# Design review: a minibinder against nitroreductase

The target is a nitroreductase, possibly a single domain of it. Its site combines a largely hydrophobic helical surface with a short stretch of strand and several loops.

Target sequence: MSRYHEIKHRVATTFQRHVGNPLLGRLPNQPLLETTGRKSGEPRRTPIGGRKVGREFWIVSEFGEKSQYVRNIQADPRVRVRLKGQWHSGTAHLLPDDDPRARLKALPRLNSAAVQAIGTDLLTIRVDLDG

Starting binder, 65 residues in three helices: SERERAELKALREIIESKRGVDSGNEDRQIAGVLRLAELVVEAAREGDEEIFSIAWRLLQHILNQ

Backbone model:
Amino acid sequence: MSRYHEIKHRVATTFQRHVGNPLLGRLPNQPLLETTGRKSGEPRRTPIGGRKVGREFWIVSEFGEKSQYVRNIQADPRVRVRLKGQWHSGTAHLLPDDDPRARLKALPRLNSAAVQAIGTDLLTIRVDLDG
Amino acid sequence: SERERAELKALREIIESKRGVDSGNEDRQIAGVLRLAELVVEAAREGDEEIFSIAWRLLQHILNQ
């Protein structure tokens, strides 16, 4: 096993144990997407950028189906979105036929510059909010 | 900020580099992962929600490869 893989493992376990959830707790207004872990069944919370339009919440995933939260959505599309400190239940739809670059331009507060700069497998996601 | 977004792009490129397999490249990849982890913590401490969310997702992407 390479030194790189050993370091990645140590970072992952340290982050899981000591860093991730405490950091999320310190940013109570950070938008979060909550999905159901496809293996554990446990809630998984991911800091997210996105834009609410009416009763829809739009996200462009920068790594698409390679990201864990998208894989969780594939297994169970029921999600919650935390916006302005409040949780909203909804159903996530993966929209592979939507043009994600056009979507990013249409929604300028979506962190689109960074998503375009680092993303490799852009995927549009629409969350239809219950309330 | 634009400066921080540019750093994240550079870190992804360093960490995912396909240059020849040698100890120098591995050292840069390791340094890149550690710096990315630092950026997540720094952004949280500064209240920079944009950088925090992007750095977090990039770190998770890297760690799950």
């Amino acid at each position: 096993m390479s030194r790189y893989h050993e370091i990645k493992h140590r970072v992952a376990t340290t982050f899981q144990r000591h860093v991730g959830n405490p950091l999320l707790g310190r940013l109570p207004n950070q938008p979060l997407l909550e999905t159901t872990g496809r293996k554990s069944g446990e809630p998984r919370r991911t800091p997210i950028g996105g834009r609410k339009v009416g009763r829809e919440f739009w996200i462009v995933s920068e790594f698409g189906e390679k990201s864990q939260y998208v894989r969780n959505i594939q297994a169970d599309p029921r999600v919650r979105v935390r916006l302005k400190g409040q949780w909203h239940s909804g159903t996530a739809h993966l929209l592979p036929d939507d043009d994600p670059r056009a979507r990013l331009k249409a929604l300028p507060r979506l962190n689109s510059a960074a998503v375009q700069a680092i993303g490799t497998d852009l995927l549009t996601i629409r969350v239809d909010l219950d309330g | 900020s634009e400066r921080e977004r540019a750093e994240l792009k550079a870190l992804r490129e360093i960490i995912e580099s396909k240059r020849g397999v040698d100890s120098g490249n591995e050292d840069r990849q390791i340094a890149g992962v550690l710096r990315l982890a630092e950026l997540v913590v720094e952004a949280a401490r500064e209240g920079d929600e944009e950088i925090f969310s992007i750095a977090w997702r990039l770190l998770q992407h890297i760690l799950n490869q």

At the start, binder helix 1 lies against target A114, A117 and I118, and helix 2 runs from target R3 and Y4 toward L23. Helix 3 crosses the site, meeting target F15, P47, E62 and F63. All structures and effects on binding are computed, so they are presumably reasonable guesses rather than measurements.

## L58D

The L58D variant is predicted to bind the target far worse than the starting design. Binder L58, on helix 3, rests against target F63. The aspartate instead hydrogen-bonds to target S112 and touches V115, in a shifted pose where helix 1 loses contacts with target A114, A117 and I118. A charge is probably a poor substitute for leucine beside an aromatic ring.

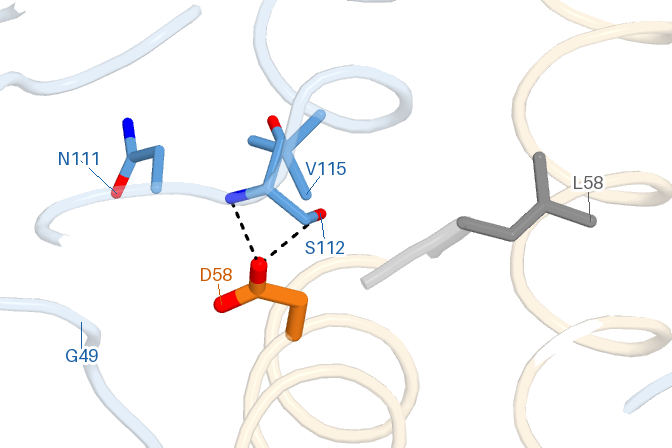
L58D with the old binder laid onto the new pose, showing the old side chain in gray, the new in orange, and target G49, N111, S112 and V115 in blue. Dashes in these pictures mark polar contacts in a single prediction; some don't hold up in repeat predictions, and the text doesn't count them.

## I54F

For the I54F variant, predicted binding is essentially unchanged. On helix 3, the phenylalanine keeps the isoleucine's contacts with target A114 and I118 and also reaches E62, while helix 1 trades some contacts. The ring seems to fit without adding much, and the starting design remains the current lead.

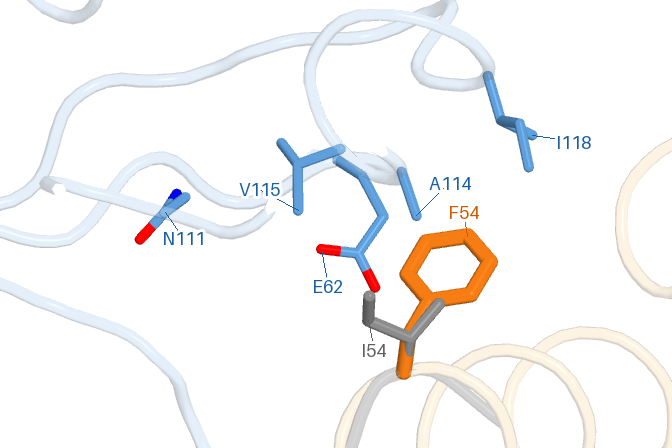
I54F with target E62, N111, A114, V115 and I118.

## L36I

When introduced into this binder, L36I improves predicted binding, and the variant becomes the current lead. Neither side chain at this helix 2 position makes steady contact with the target. Elsewhere, binder R12 moves its packing from target I118 to F63, binder E50 meets target A114, and binder I54 meets target E62. The branched isoleucine may adjust how the helices sit together, but no direct contact explains the gain.

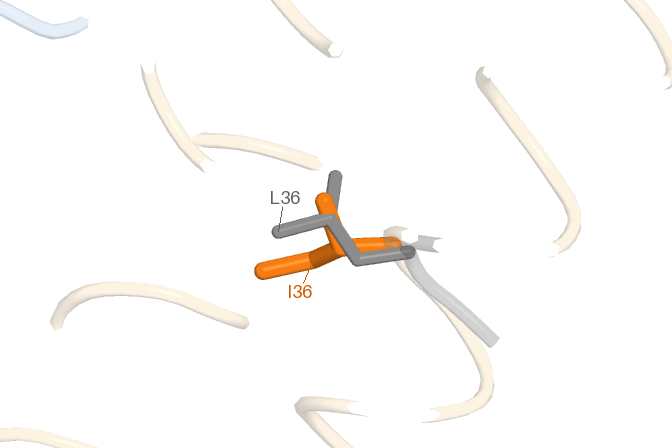
L36I, with no target residue near enough to draw.

## W56H

Compared with the current lead, W56H produces far looser modelled binding. Binder W56, on helix 3, spans target F15, G20, L24 and P47. Histidine retains F15 and P47 but lets go of the rest. Its smaller, more polar ring probably covers this hydrophobic patch poorly.

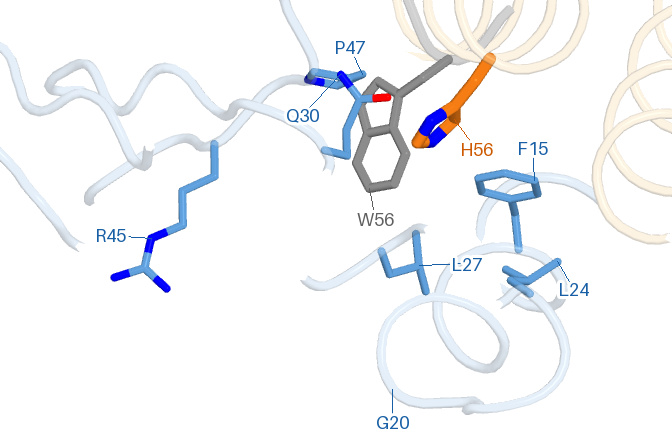
W56H with target residues including F15, G20, L24 and P47.

## W56I

Predicted binding with W56I worsens sharply. Of the tryptophan's target partners, isoleucine keeps only P47. Binder A37 picks up target F15, apparently without making up the loss. Hydrophobic character alone seems insufficient here, as a short, branched side chain lacks the reach of a broad ring.

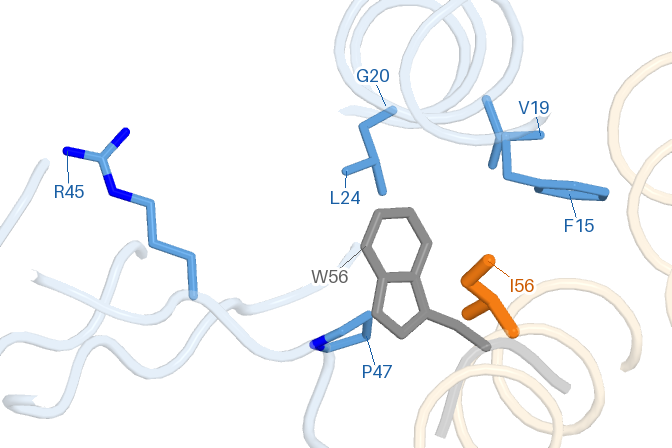
W56I with target residues including F15, V19, L24 and P47.

## R45Y

The R45Y variant is expected to bind the target far worse. Binder R45, on helix 2, only grazes target R26, and the tyrosine finds no steady partner. Yet the pose shifts: helix 1 loses contacts with target F63, A113 and A114 and meets target T14, R17 and H18. That displacement may account for the result, though the local contacts do not explain why it happens.

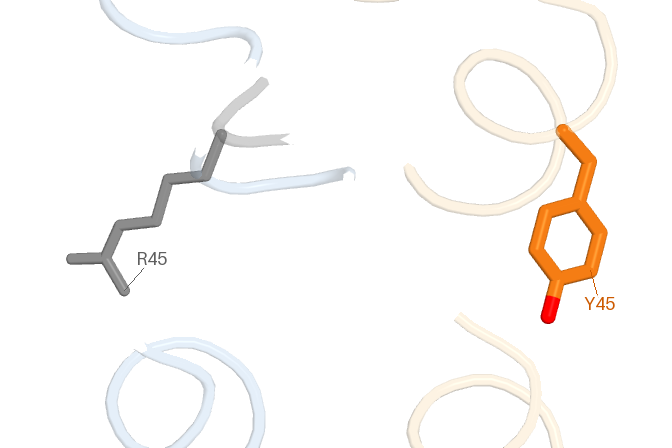
R45Y with the old binder laid onto the new pose and no target residue near enough to draw.

## R12A

For the R12A variant, predicted binding deteriorates. Binder R12 reaches from helix 1 to lie against target F63 and hydrogen-bond to the backbone of target I118. Alanine is too short for the former and has no side-chain donor for the latter. Binder L58 also loses target I118, which suggests that the arginine steadies this edge of the interface.

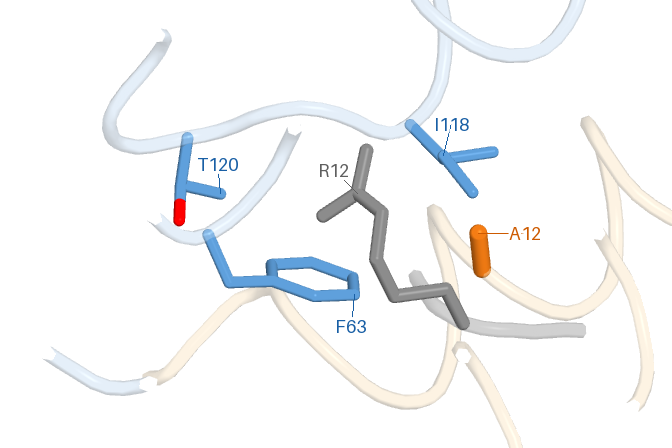
R12A with target F63, I118 and T120.

## W56L

Introducing W56L severely impairs modelled binding. Leucine holds on to target L24 and P47 but gives up F15 and G20. As with histidine and isoleucine, binder E49 also stops packing against target Q30. Again, the likely problem is that a smaller side chain cannot bridge the whole patch.

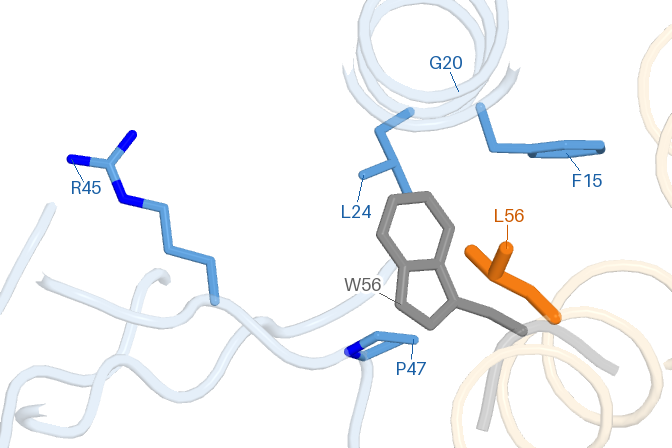
W56L with target F15, G20, L24, R45 and P47.

## R5K

Against the current lead, R5K produces far looser predicted binding. Binder R5, on helix 1, lies across target A113 and A114, whereas lysine only brushes A113. Binder E50 loses target A114 as well. Since the charge is conserved, arginine's length and flat guanidinium group probably matter in this arrangement, although the penalty is large for such a modest change in contacts.

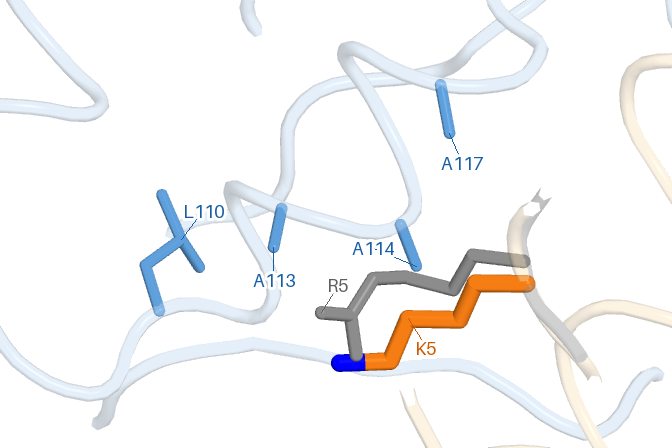
R5K with target L110, A113, A114 and A117.

## K9L

Computed binding with K9L worsens. Binder K9, on helix 1, hardly reaches target A117 and I118, and leucine settles against both. However, binder R12 loses target F63, binder E50 loses target A114, and binder L58 loses target I118. The added hydrophobic contact seems to cost more in its surroundings than it returns.

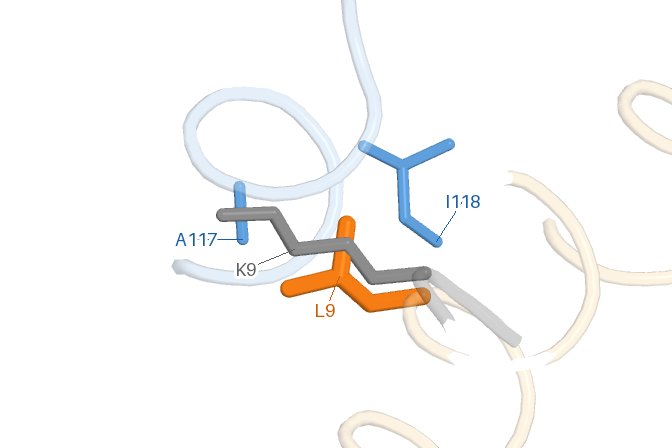
K9L with target A117 and I118.

## W56F

The W56F variant is predicted to bind the target worse. Phenylalanine keeps target P47 and finds V19, but loses F15, G20 and L24. The penalty is smaller than with histidine, isoleucine or leucine, suggesting that a nonpolar aromatic ring is the closest stand-in for tryptophan. The current lead still carries only L36I.

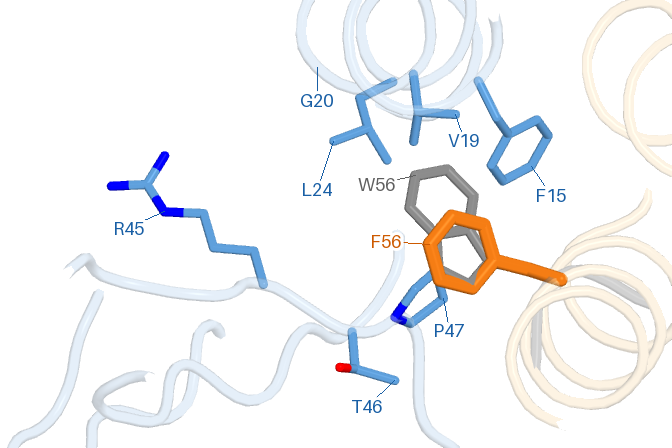
W56F with target residues including F15, V19, G20, L24 and P47.

## E7Q

For the E7Q variant, predicted binding improves, making L36I+E7Q the current lead. Binder E7, on helix 1, has no steady target partner, while the glutamine rests against target L110. Removing the charge plausibly makes it easier to approach that hydrophobic side chain.

The contacts of helix 1 change broadly. Binder L11, I15 and K18 now meet target A114, A117 and F63, respectively. In exchange, binder R5 leaves target A113 and A114, and binder R12 leaves target F63. The earlier value of those arginines may therefore belong to the previous arrangement.

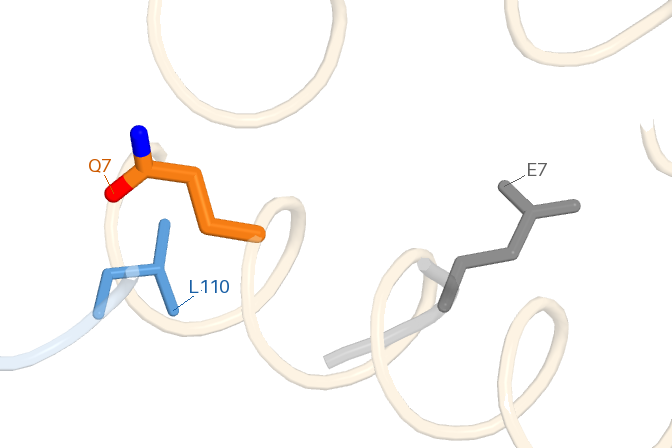
E7Q with target L110, the old binder laid onto the new pose.

## I30F

In this binder, I30F has little effect on predicted binding. Both side chains sit against target R3, Y4 and I7 from helix 2. With the ring present, binder E26 loses its salt bridge and other contacts with target R3, and binder R45 approaches the like-charged target R26. The extra bulk appears tolerated, but the mutation is not kept.

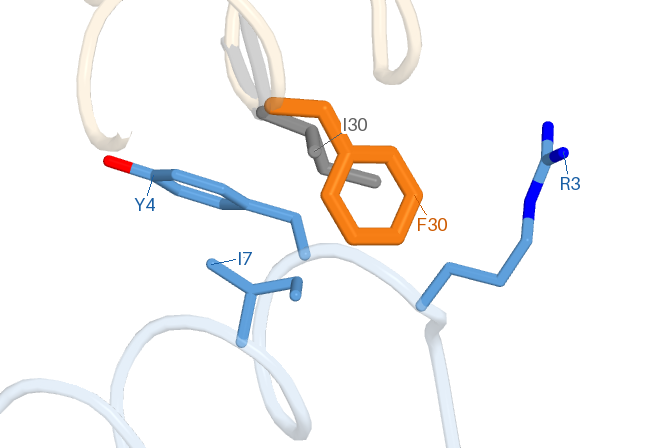
I30F with target R3, Y4 and I7.

## W56F again

Compared with the current lead, now L36I+E7Q, W56F produces roughly equivalent modelled binding. Phenylalanine again touches target V19 and P47. The tryptophan it replaces contacts target F15, G20 and P47 but no longer L24, so there may be less to lose than before. W56 stays, but the cost of replacing it evidently depends on the rest of the binder.

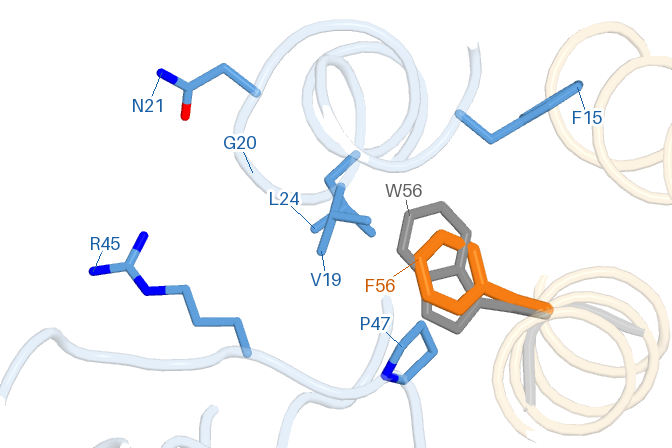
W56F with target residues including F15, V19, G20, N21 and P47.

## V41P

Predicted binding with V41P holds about level. Binder V41, on helix 2, skims target F15, V19 and L23, and proline skims only L23. Binder A37 and V40 both lose target F15. Proline usually strains a helix, and the contacts do not explain why it is tolerated here. The current lead keeps valine.

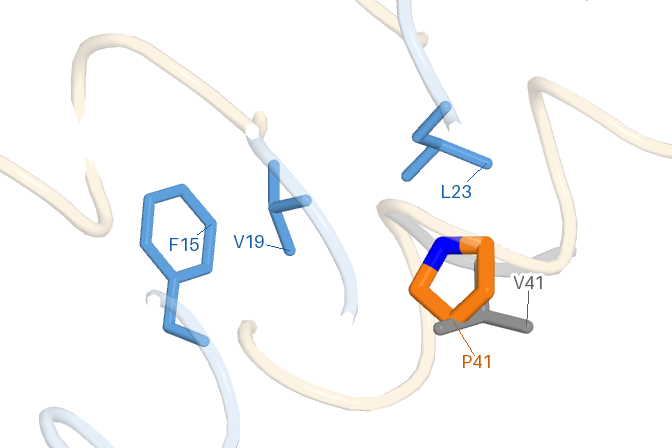
V41P with target F15, V19 and L23.

## A37I

The A37I variant is expected to bind the target about as well as the current lead. On helix 2, isoleucine keeps the alanine's contact with target F15 and extends to V11, and binder Q60 gains a hydrogen bond to target Q16. Meanwhile, binder L34 loses target I7 and binder V40 loses target F15. Gains and losses may cancel, and the mutation is not carried forward.

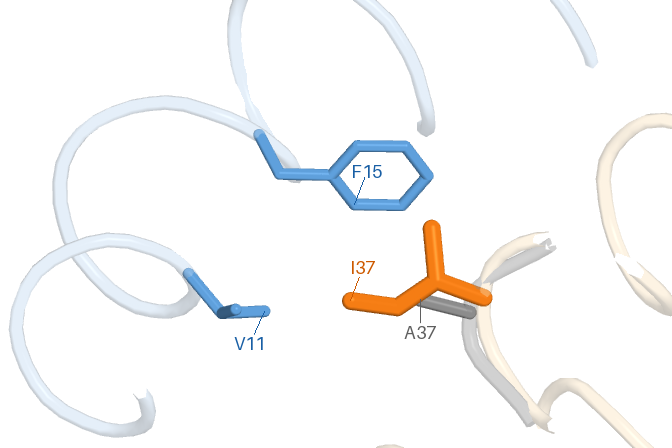
A37I with target V11 and F15.

## R57Q

For the R57Q variant, predicted binding deteriorates. Binder R57, on helix 3, forms a salt bridge with target E62 and hydrogen-bonds to target N111 and the backbone of P47. Glutamine keeps the backbone bond, hydrogen-bonds to target T46 and still touches E62, but the salt bridge and the bond to N111 are gone. This polar spot probably needs arginine's charge and reach.

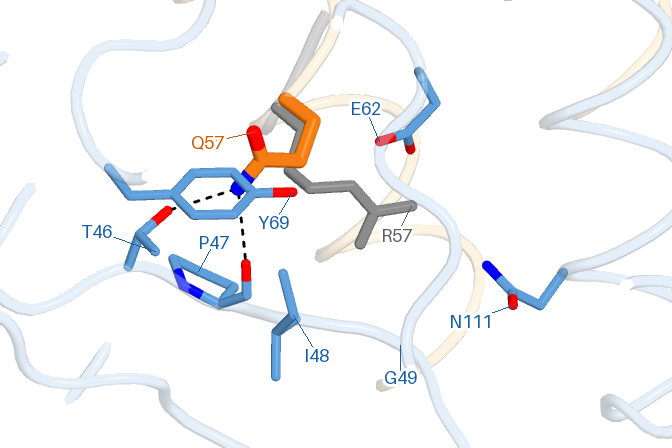
R57Q with target residues including T46, P47, E62 and N111.

## The final design and what the target wants

The best design is L36I+E7Q, which is predicted to bind far better than the start and has a confidently modelled interface.

Final sequence: SERERAQLKALREIIESKRGVDSGNEDRQIAGVLRIAELVVEAAREGDEEIFSIAWRLLQHILNQ

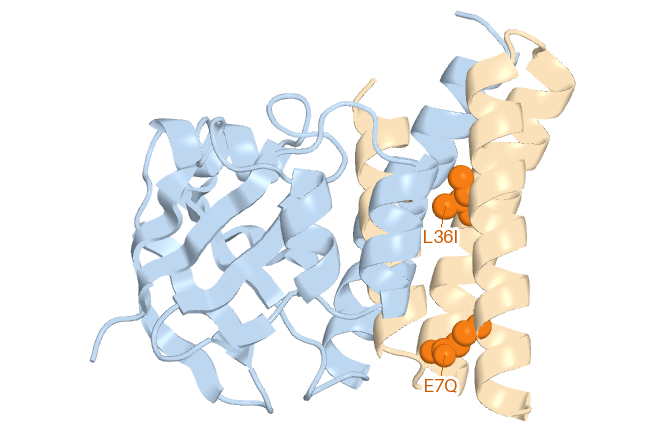
The final complex, with the target in pale blue, the binder in pale orange and the side chains of L36I+E7Q as orange spheres.

The predictions favor an interface carried by binder helix 3. They prefer a broad aromatic side chain at position 56, most reliably tryptophan, over target F15, G20 and P47. They also prefer arginine to glutamine at binder 57, opposite target E62, and leucine to aspartate at binder 58, against target F63. Binder F52 covers the hydrophobic surface around target L23, L24 and L27, and binder E26 and D27 pair with target R3, although no variant tests these positions.

On helix 1, the predictions favor neutral Q7 beside target L110, with binder L11 and I15 against target A114 and A117. They also favor isoleucine at binder 36, which has no steady target contact.

The mutations they disfavor most are histidine or aliphatic side chains at binder 56, aspartate at 58, and R45Y, which shifts the pose. R5K, R12A and K9L are also disfavored, R5K strongly, though these are tried only without E7Q. Extra bulk at binder 30, 37 or 54 brings no predicted gain.